# Mutating a minibinder against a LAGLIDADG homing endonuclease

The target is a LAGLIDADG homing endonuclease domain-containing protein from Candidatus Wolfebacteria, possibly just one domain of it. The binding site spans helices, strands and loops, mixing arginines with hydrophobic side chains.

Target sequence: MGSHCGKKRKPLTKTQALKIHAKGRASTRYHFVLTREDIRTLVRMIQDGKGRFIEKQSNRVTRWSVEYCDITWNLVYDKIRHTLITCLPLKKE

Starting binder, 86 residues: SAADEIIIALGGAADFLLDLGSKRALELYFKGLEPLIGKEKAEKYSKEYLEIVSSLPNKPPKGMSDEEAAAEMVRRTKEAAKEAAQ

Predicted complex (target, then binder):
Amino acid sequence: MGSHCGKKRKPLTKTQALKIHAKGRASTRYHFVLTREDIRTLVRMIQDGKGRFIEKQSNRVTRWSVEYCDITWNLVYDKIRHTLITCLPLKKE
Amino acid sequence: SAADEIIIALGGAADFLLDLGSKRALELYFKGLEPLIGKEKAEKYSKEYLEIVSSLPNKPPKGMSDEEAAAEMVRRTKEAAKEAAQ
Repeated sequence: MGSHCGKKRKPLTKTQALKIHAKGRASTRYHFVLTREDIRTLVRMIQDGKGRFIEKQSNRVTRWSVEYCDITWNLVYDKIRHTLITCLPLKKE
Repeated sequence: SAADEIIIALGGAADFLLDLGSKRALELYFKGLEPLIGKEKAEKYSKEYLEIVSSLPNKPPKGMSDEEAAAEMVRRTKEAAKEAAQ
């Protein structure tokens, strides 16, 4: 359930839906309020090769480990939409 | 491409099943995806996600059996594949 400003909301684009999902997983799994600017920074770090590549799920979808804000993020990245698909759970250890 | 959208949808579905913390639900899901992505990819992704779930604490069931959760996620992935092909 979300708050509305009294106007009917437009359907979300796929990119918007992915960002909302990734932010939700950051909140529940990392206890971190991931902002639009944070996502932009994490994406830039991946694009600049500053993250650690874990694996390629497809030519488009890759997994990365990124050190950001003293957290080791386990990320799934969409190379075409230039956004995070999700933040996977933290590994123990 | 439509194949890439299936992988993205699979990521979301597997991500939901990770919250249940059940290896069985993930195994059933990827087995059900074999017609869609082929056995080789289904086994590859299953191994990857099972490694993730094995590092998580067990969670109590959320009122949905492993079979029900996996079936629903397969259904959603098939719907996303259908939409991507249009």

The binder's first helix supplies most of the initial contacts, with help from its third helix and the following loop. Every structure and outcome here comes from computation, not from the bench. Each mutant is built on the best design so far, the working design, and compared with it. All mutations are in the binder.

## K44→D and E48→K

For the K44→D, E48→K mutant, predicted affinity declines. In helix 3, K44 hydrogen-bonds to the backbone of target K56, while E48 sits near the like-charged target E55. Reversing that charge looks attractive, but aspartate cannot donate lysine's hydrogen bond. The mutant cannot be placed reliably, so neither mutation can be singled out.

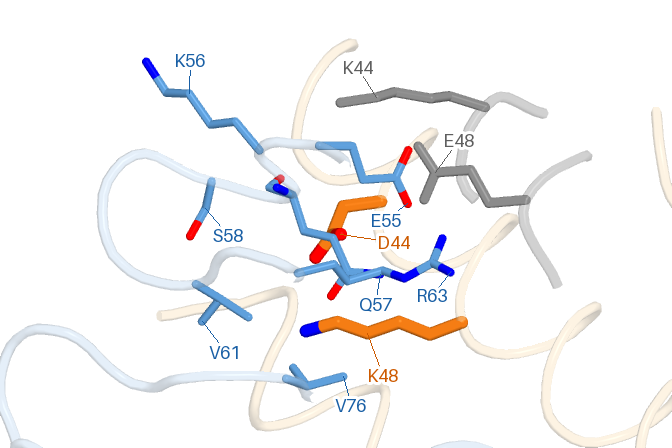
E48→K and K44→D laid onto the earlier design's pose near target E55, K56 and R63, with old side chains gray, new ones orange and target residues blue. Dashes in these pictures mark polar contacts in a single prediction; the description keeps to bonds found in a majority of the models.

## L18→A

L18→A makes the binder bind worse in the prediction. This helix 1 leucine rests against target P89, and with alanine the binding position becomes uncertain. The small methyl group probably leaves too little hydrophobic surface against the proline.

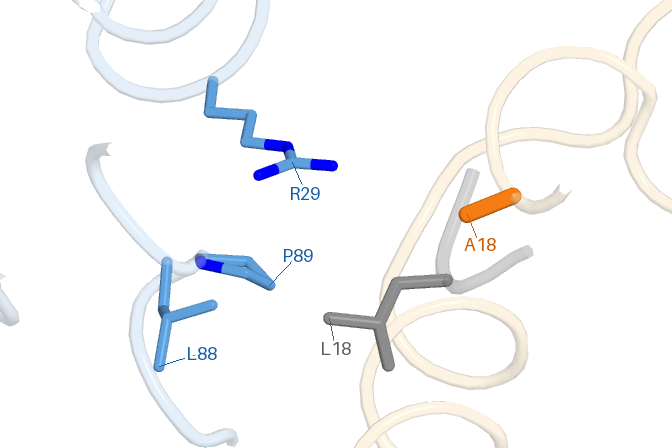
L18→A with target R29, L88 and P89.

## G12→Q and L56→V

Together, G12→Q and L56→V appear to boost predicted binding. Where glycine had no lasting contact, glutamine grazes target L18, H21 and I85. In the loop, valine keeps leucine's contact with target P89. The extra reach may help, though the credit cannot be divided. Both mutations enter the working design.

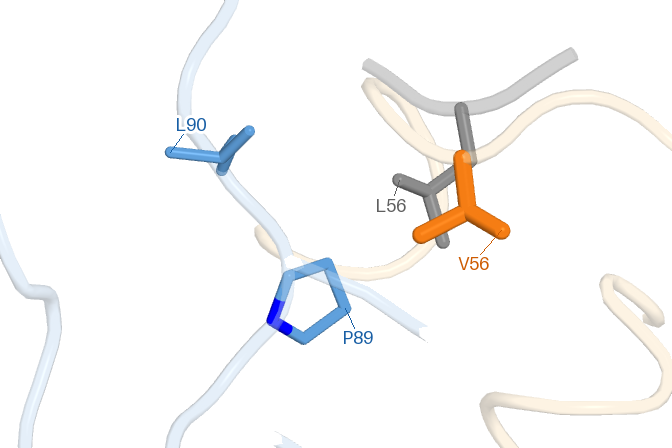
L56→V with target P89 and L90.

## G11→Y

G11→Y leaves the binder a much stronger predicted binder. Glycine offers no side chain, whereas tyrosine extends from helix 1 to lie against target Q57, V76 and L88 and hydrogen-bond to Q57. Its ring and hydroxyl seem well matched to this partly greasy, partly polar patch.

Nearby, binder K44 and Y45 lose their bonds to the target backbone, and K44 now bonds to target Q57. Y11 is carried forward.

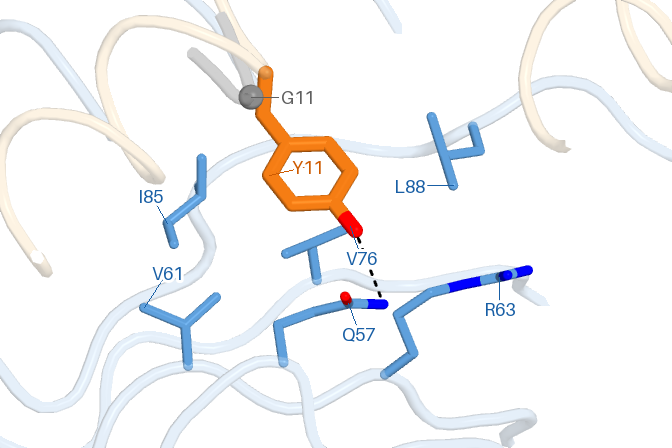
G11→Y with target Q57, V76 and L88.

## Q12→F

Here Q12→F lowers predicted binding. Phenylalanine touches target L18 and H21 just as glutamine does, while binder D15 loses its packing against target R25. A rigid ring may crowd the area, but the contacts give no clear explanation.

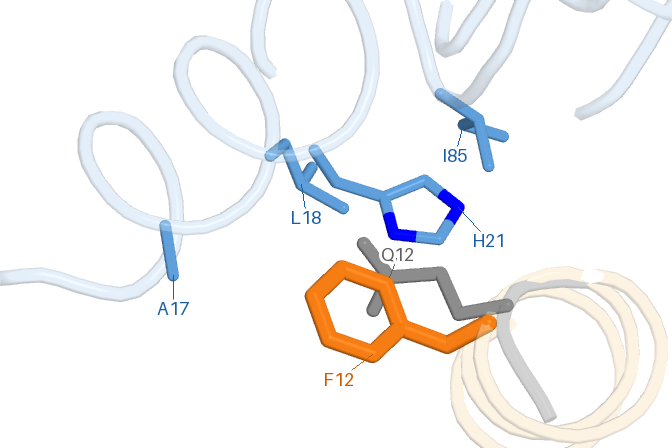
Q12→F with target L18, H21 and I85.

## E5→R and D15→E

E5→R with D15→E is predicted to impair binding severely. E5 forms salt bridges with target R60 and R81; arginine loses them and sits near the positive target K14. At position 15, the longer glutamate pairs with target R25 and R29 but gives up aspartate's hydrogen bonds to target H21 and T86. Binder L18 also leaves target P89. Either mutation could contribute.

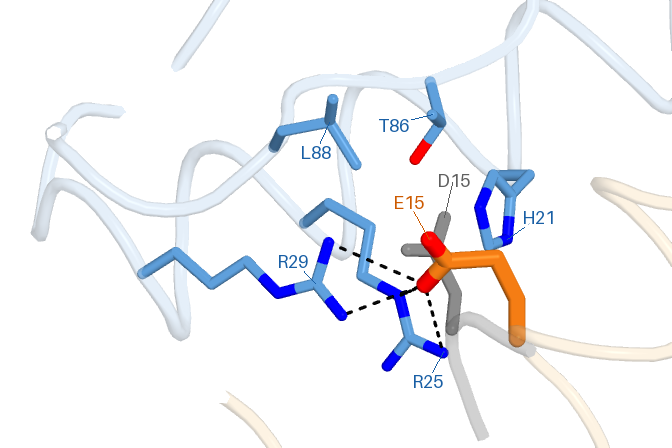
D15→E with target H21, R25, R29 and T86.

## D4→T

For the D4→T mutant, computed affinity falls. Threonine preserves both the hydrogen bond to target S58 and the contact with target R60, although binder K44 loses its bond to target Q57. The likely cost is removing negative charge beside an arginine.

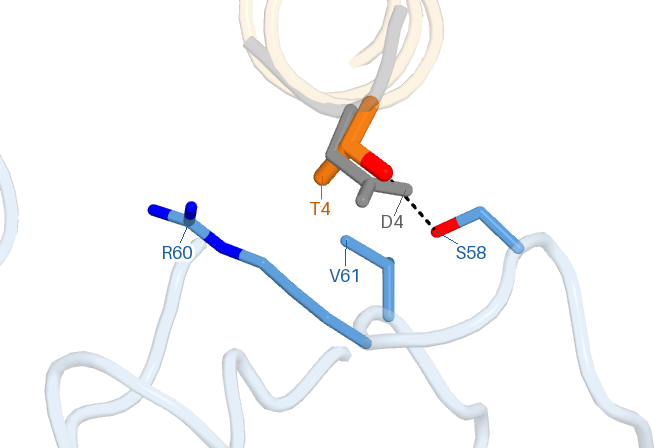
D4→T with target S58, R60 and V61.

## E5→R and V56→T

E5→R and V56→T make the modelled binding far worse. Position 56 has no persistent contact in either model. At position 5, the bridges to target R60 and R81 vanish with nothing in their place, and binder Y11 and K44 lose their hydrogen bonds to target Q57. The charge reversal is the likelier cause, though it is not isolated.

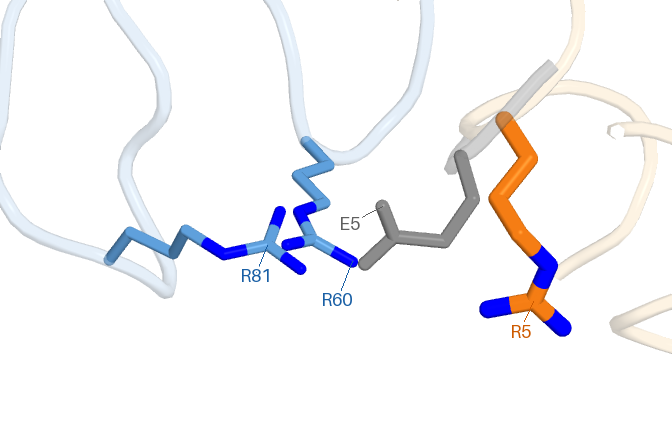
E5→R with target R60 and R81.

## D15→Y

D15→Y appears to compromise predicted binding badly. Aspartate, in the middle of helix 1, hydrogen-bonds to target H21 and T86, touches R25 and pairs with R29. Tyrosine yields no trustworthy binding arrangement, plausibly because a large neutral ring cannot stand in for a compact charge in this polar cluster.

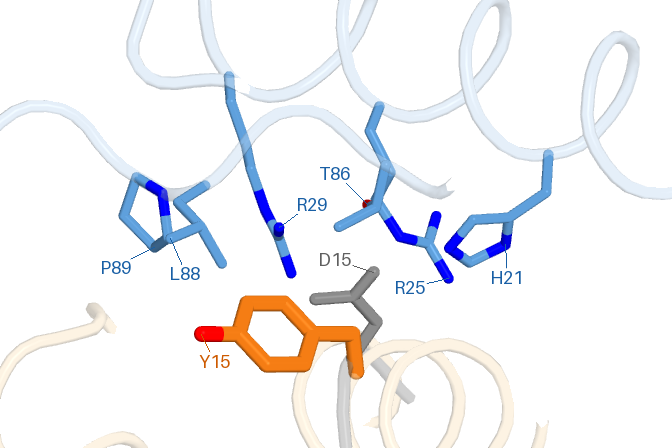
D15→Y with target H21, R25, R29 and T86.

## F16→L and I52→M

F16→L and I52→M leave the binder stronger in the prediction. Leucine keeps phenylalanine's contact with target H21. In helix 3, isoleucine touches target P89, while the longer, more flexible methionine reaches L88 as well. That wider hydrophobic coverage may explain the gain, but the mutations arrive together. Both join the working design.

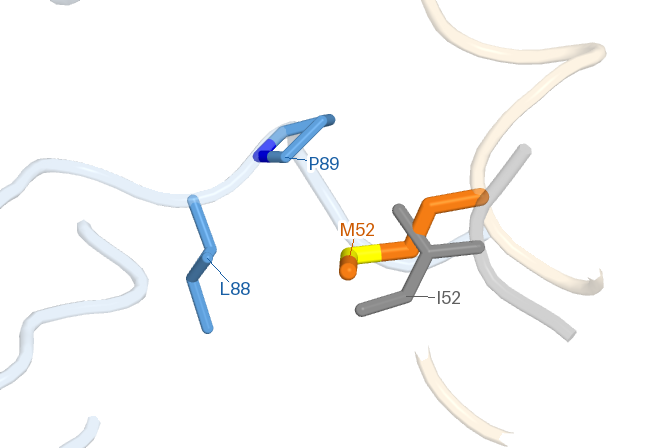
I52→M with target L88 and P89.

## E5→R and S54→D

Here E5→R with S54→D sharply lowers expected binding. Neither serine nor aspartate at 54 engages the target consistently. Arginine again forfeits the bridges to target R60 and R81, and a new bridge from binder E51 to target K91 does not make up the difference. Sharing E5→R across three large declines strongly implicates it.

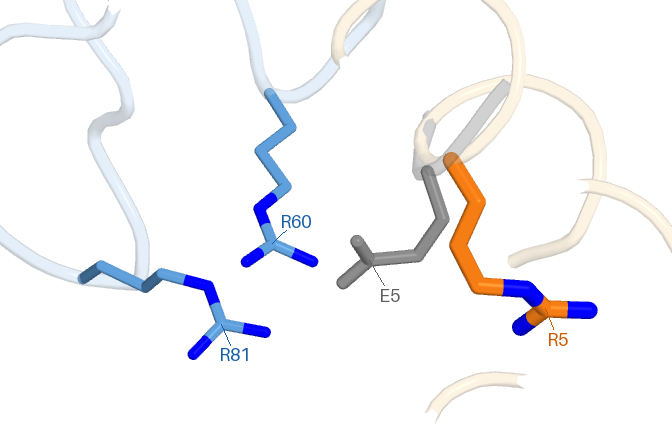
E5→R with target R60 and R81.

## Y11→S and L18→Q

Y11→S with L18→Q is predicted to weaken binding greatly. Serine only skims target Q57, V76 and I85, losing tyrosine's hydrogen bond and close fit. Glutamine exchanges leucine's contact with target P89 for a hydrogen bond to target R29. Both remove hydrophobic surface, consistent with the earlier single mutations at these positions.

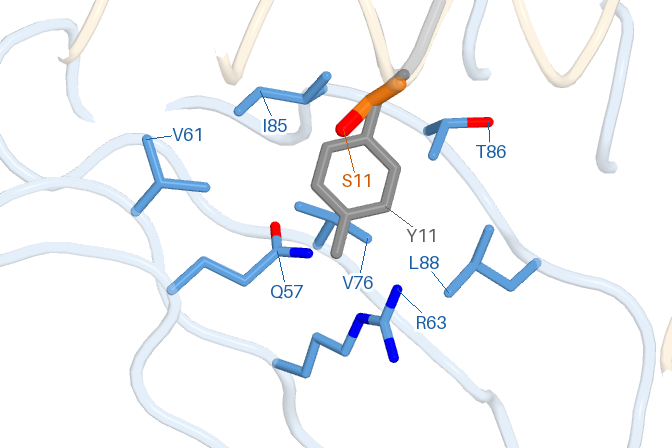
Y11→S with target Q57, V76, I85 and L88.

## Y45→R

For the Y45→R mutant, modelled affinity drops. This helix 3 tyrosine both lies against target Q57 and hydrogen-bonds to it. Arginine keeps only the bond, and binder K44 loses its own bond to that glutamine. The ring's flat surface seems to matter too.

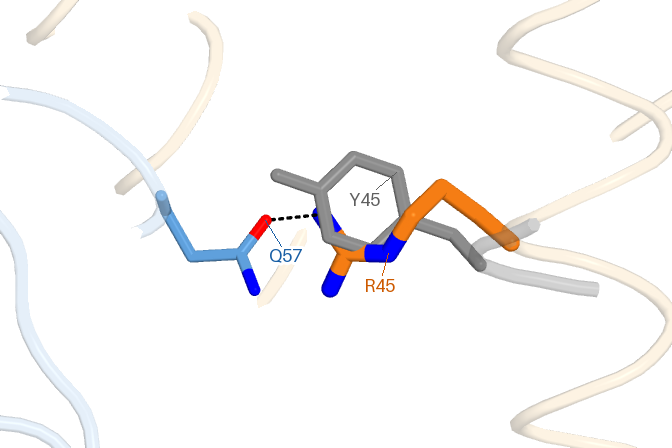
Y45→R with target Q57.

## D15→N and S54→W

D15→N and S54→W make the binder bind less well in the model. Asparagine is about aspartate's size but uncharged: it still hydrogen-bonds to target R29, yet loses the salt bridge and the contacts with target H21, R25 and T86. Tryptophan reaches target K92, which serine does not. The lost polar network probably outweighs that addition.

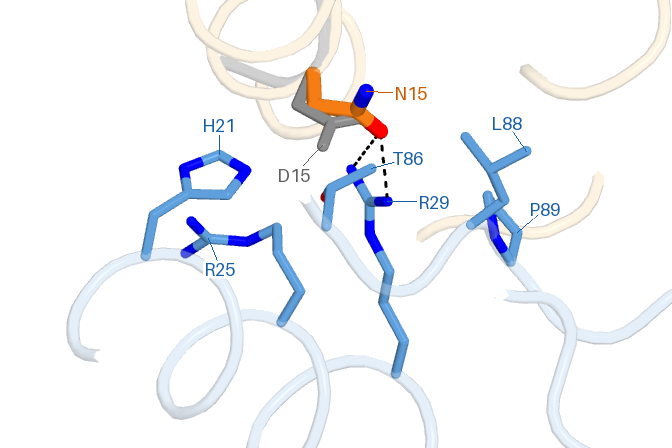
D15→N with target H21, R25, R29 and T86.

## D15→E

On its own, D15→E appears to reduce predicted binding. Glutamate keeps the bridge to target R29 and the hydrogen bond to T86, but loses the bond to H21 and the contact with R25. Binder L16 also parts from target H21. Charge alone seems insufficient: one extra methylene shifts the fit.

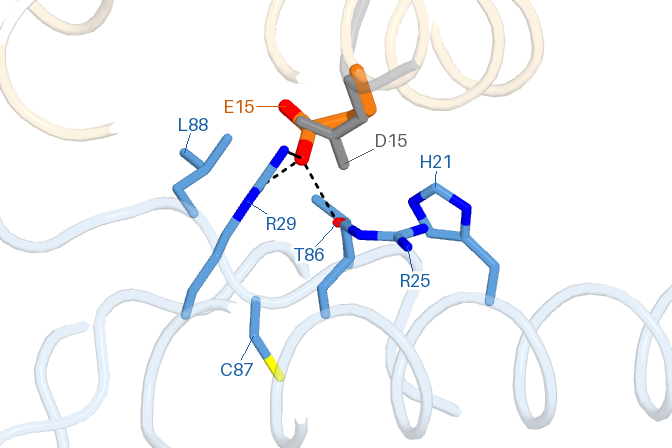
D15→E with target H21, R25, R29 and T86.

## L16→F and K59→P

L16→F and K59→P leave a weaker predicted binder. The restored phenylalanine merely brushes target R25, in place of leucine's contact with target H21. Proline removes lysine's faint contact with target T28 and may constrain the binder's loop. Their separate effects are unknown.

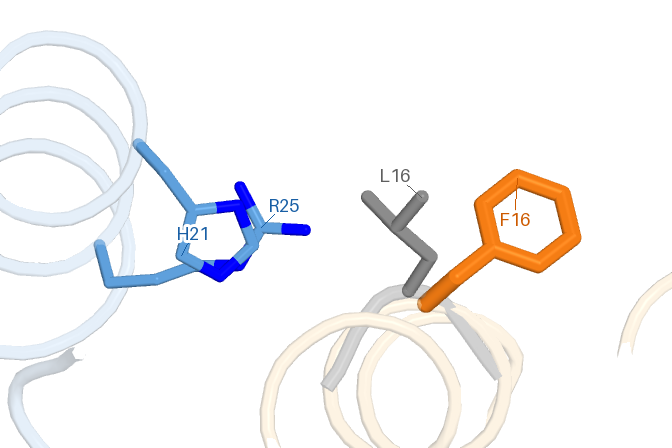
L16→F with target H21 and R25.

## L18→E and V56→L

Here L18→E with V56→L lowers computed binding. Both positions lose contact with target P89. Glutamate instead pairs with target R29, while binder D19 loses its bridge to that arginine and binder D15 loses some contacts with target R29 and T86. The new acid may simply compete for a partner already in use.

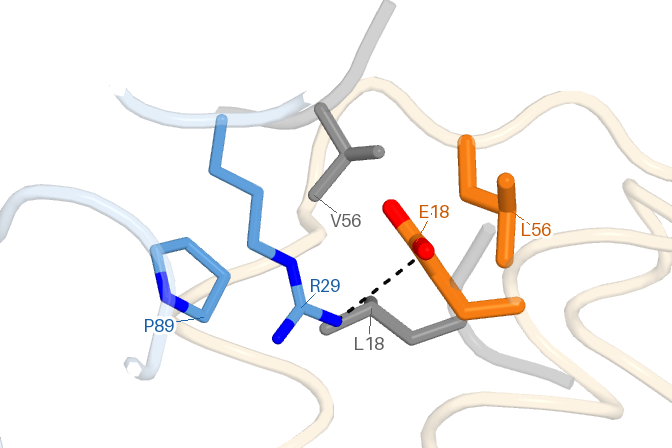
L18→E and V56→L with target R29 and P89.

## I7→Y and S55→Y

I7→Y with S55→Y is expected to impair binding heavily. Isoleucine fits against target Q57 and V61, whereas tyrosine only glances off Q57 and S58. At 55, tyrosine turns serine's marginal contacts into firmer ones with target L90 and K91. Binder L16 and K44 also lose contacts, so the added bulk may unsettle the interface, though either ring could be responsible.

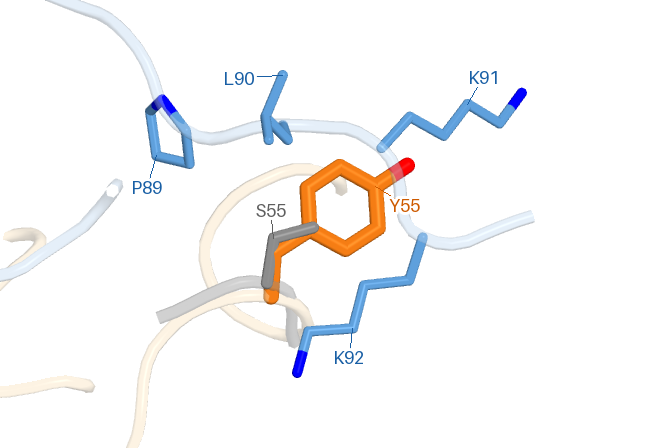
S55→Y with target P89, L90, K91 and K92.

## Q12→K and M52→G

For the Q12→K, M52→G mutant, predicted affinity declines steeply. Lysine still touches target L18 and H21 but lacks the hydrogen bond that glutamine makes to the backbone of target I85 in this working design. Glycine abandons methionine's cover of target L88 and P89, hardly reaching L90, and may also loosen helix 3. Both changes plausibly hurt.

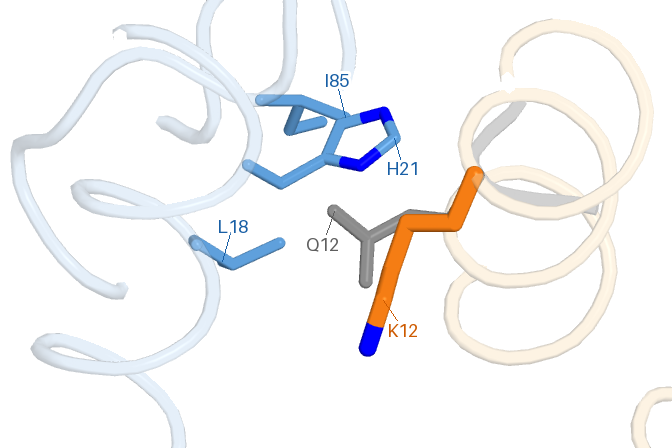
Q12→K with target L18, H21 and I85.

## The resulting design

The best design overall carries G11→Y, G12→Q, F16→L, I52→M and L56→V. Its interface is modelled with confidence, and it is predicted to bind far better than the starting binder.

Final sequence: SAADEIIIALYQAADLLLDLGSKRALELYFKGLEPLIGKEKAEKYSKEYLEMVSSVPNKPPKGMSDEEAAAEMVRRTKEAAKEAAQ

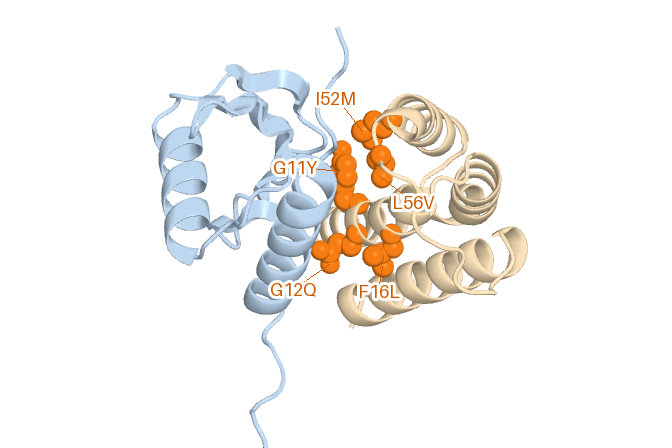
The whole final complex, with the target pale blue, the binder pale orange and side chains that differ from the start as orange spheres.

## What this target wants from a binder

The predictions favor a first helix that alternates acids with well-fitted hydrophobic groups. Binder D4 and E5 suit the area around target R60 and R81, while D15 and D19 meet target R25 and R29. Position 15 is particular: aspartate's charge and short reach together appear to suit target H21, R29 and T86.

The clearest single gain is tyrosine at binder position 11, covering target V76 and L88 while bonding to Q57. Binder Y45 likewise offers that glutamine a ring and a hydrogen bond, and position 12 favors glutamine over phenylalanine.

Elsewhere, the preferred design uses aliphatic side chains: binder I7 and I8 at target V61, L16 at target H21, and L18, M52 and V56 around target P89. Apart from L18, these rest on paired mutations or contacts alone.

The predictions argue against positive charge facing the target's arginines, trimming or adding polarity to the side chains over its hydrophobic patches, and putting large rings where smaller residues already fit. A new salt bridge or peripheral contact does not compensate, in these models, for disturbing the central ones.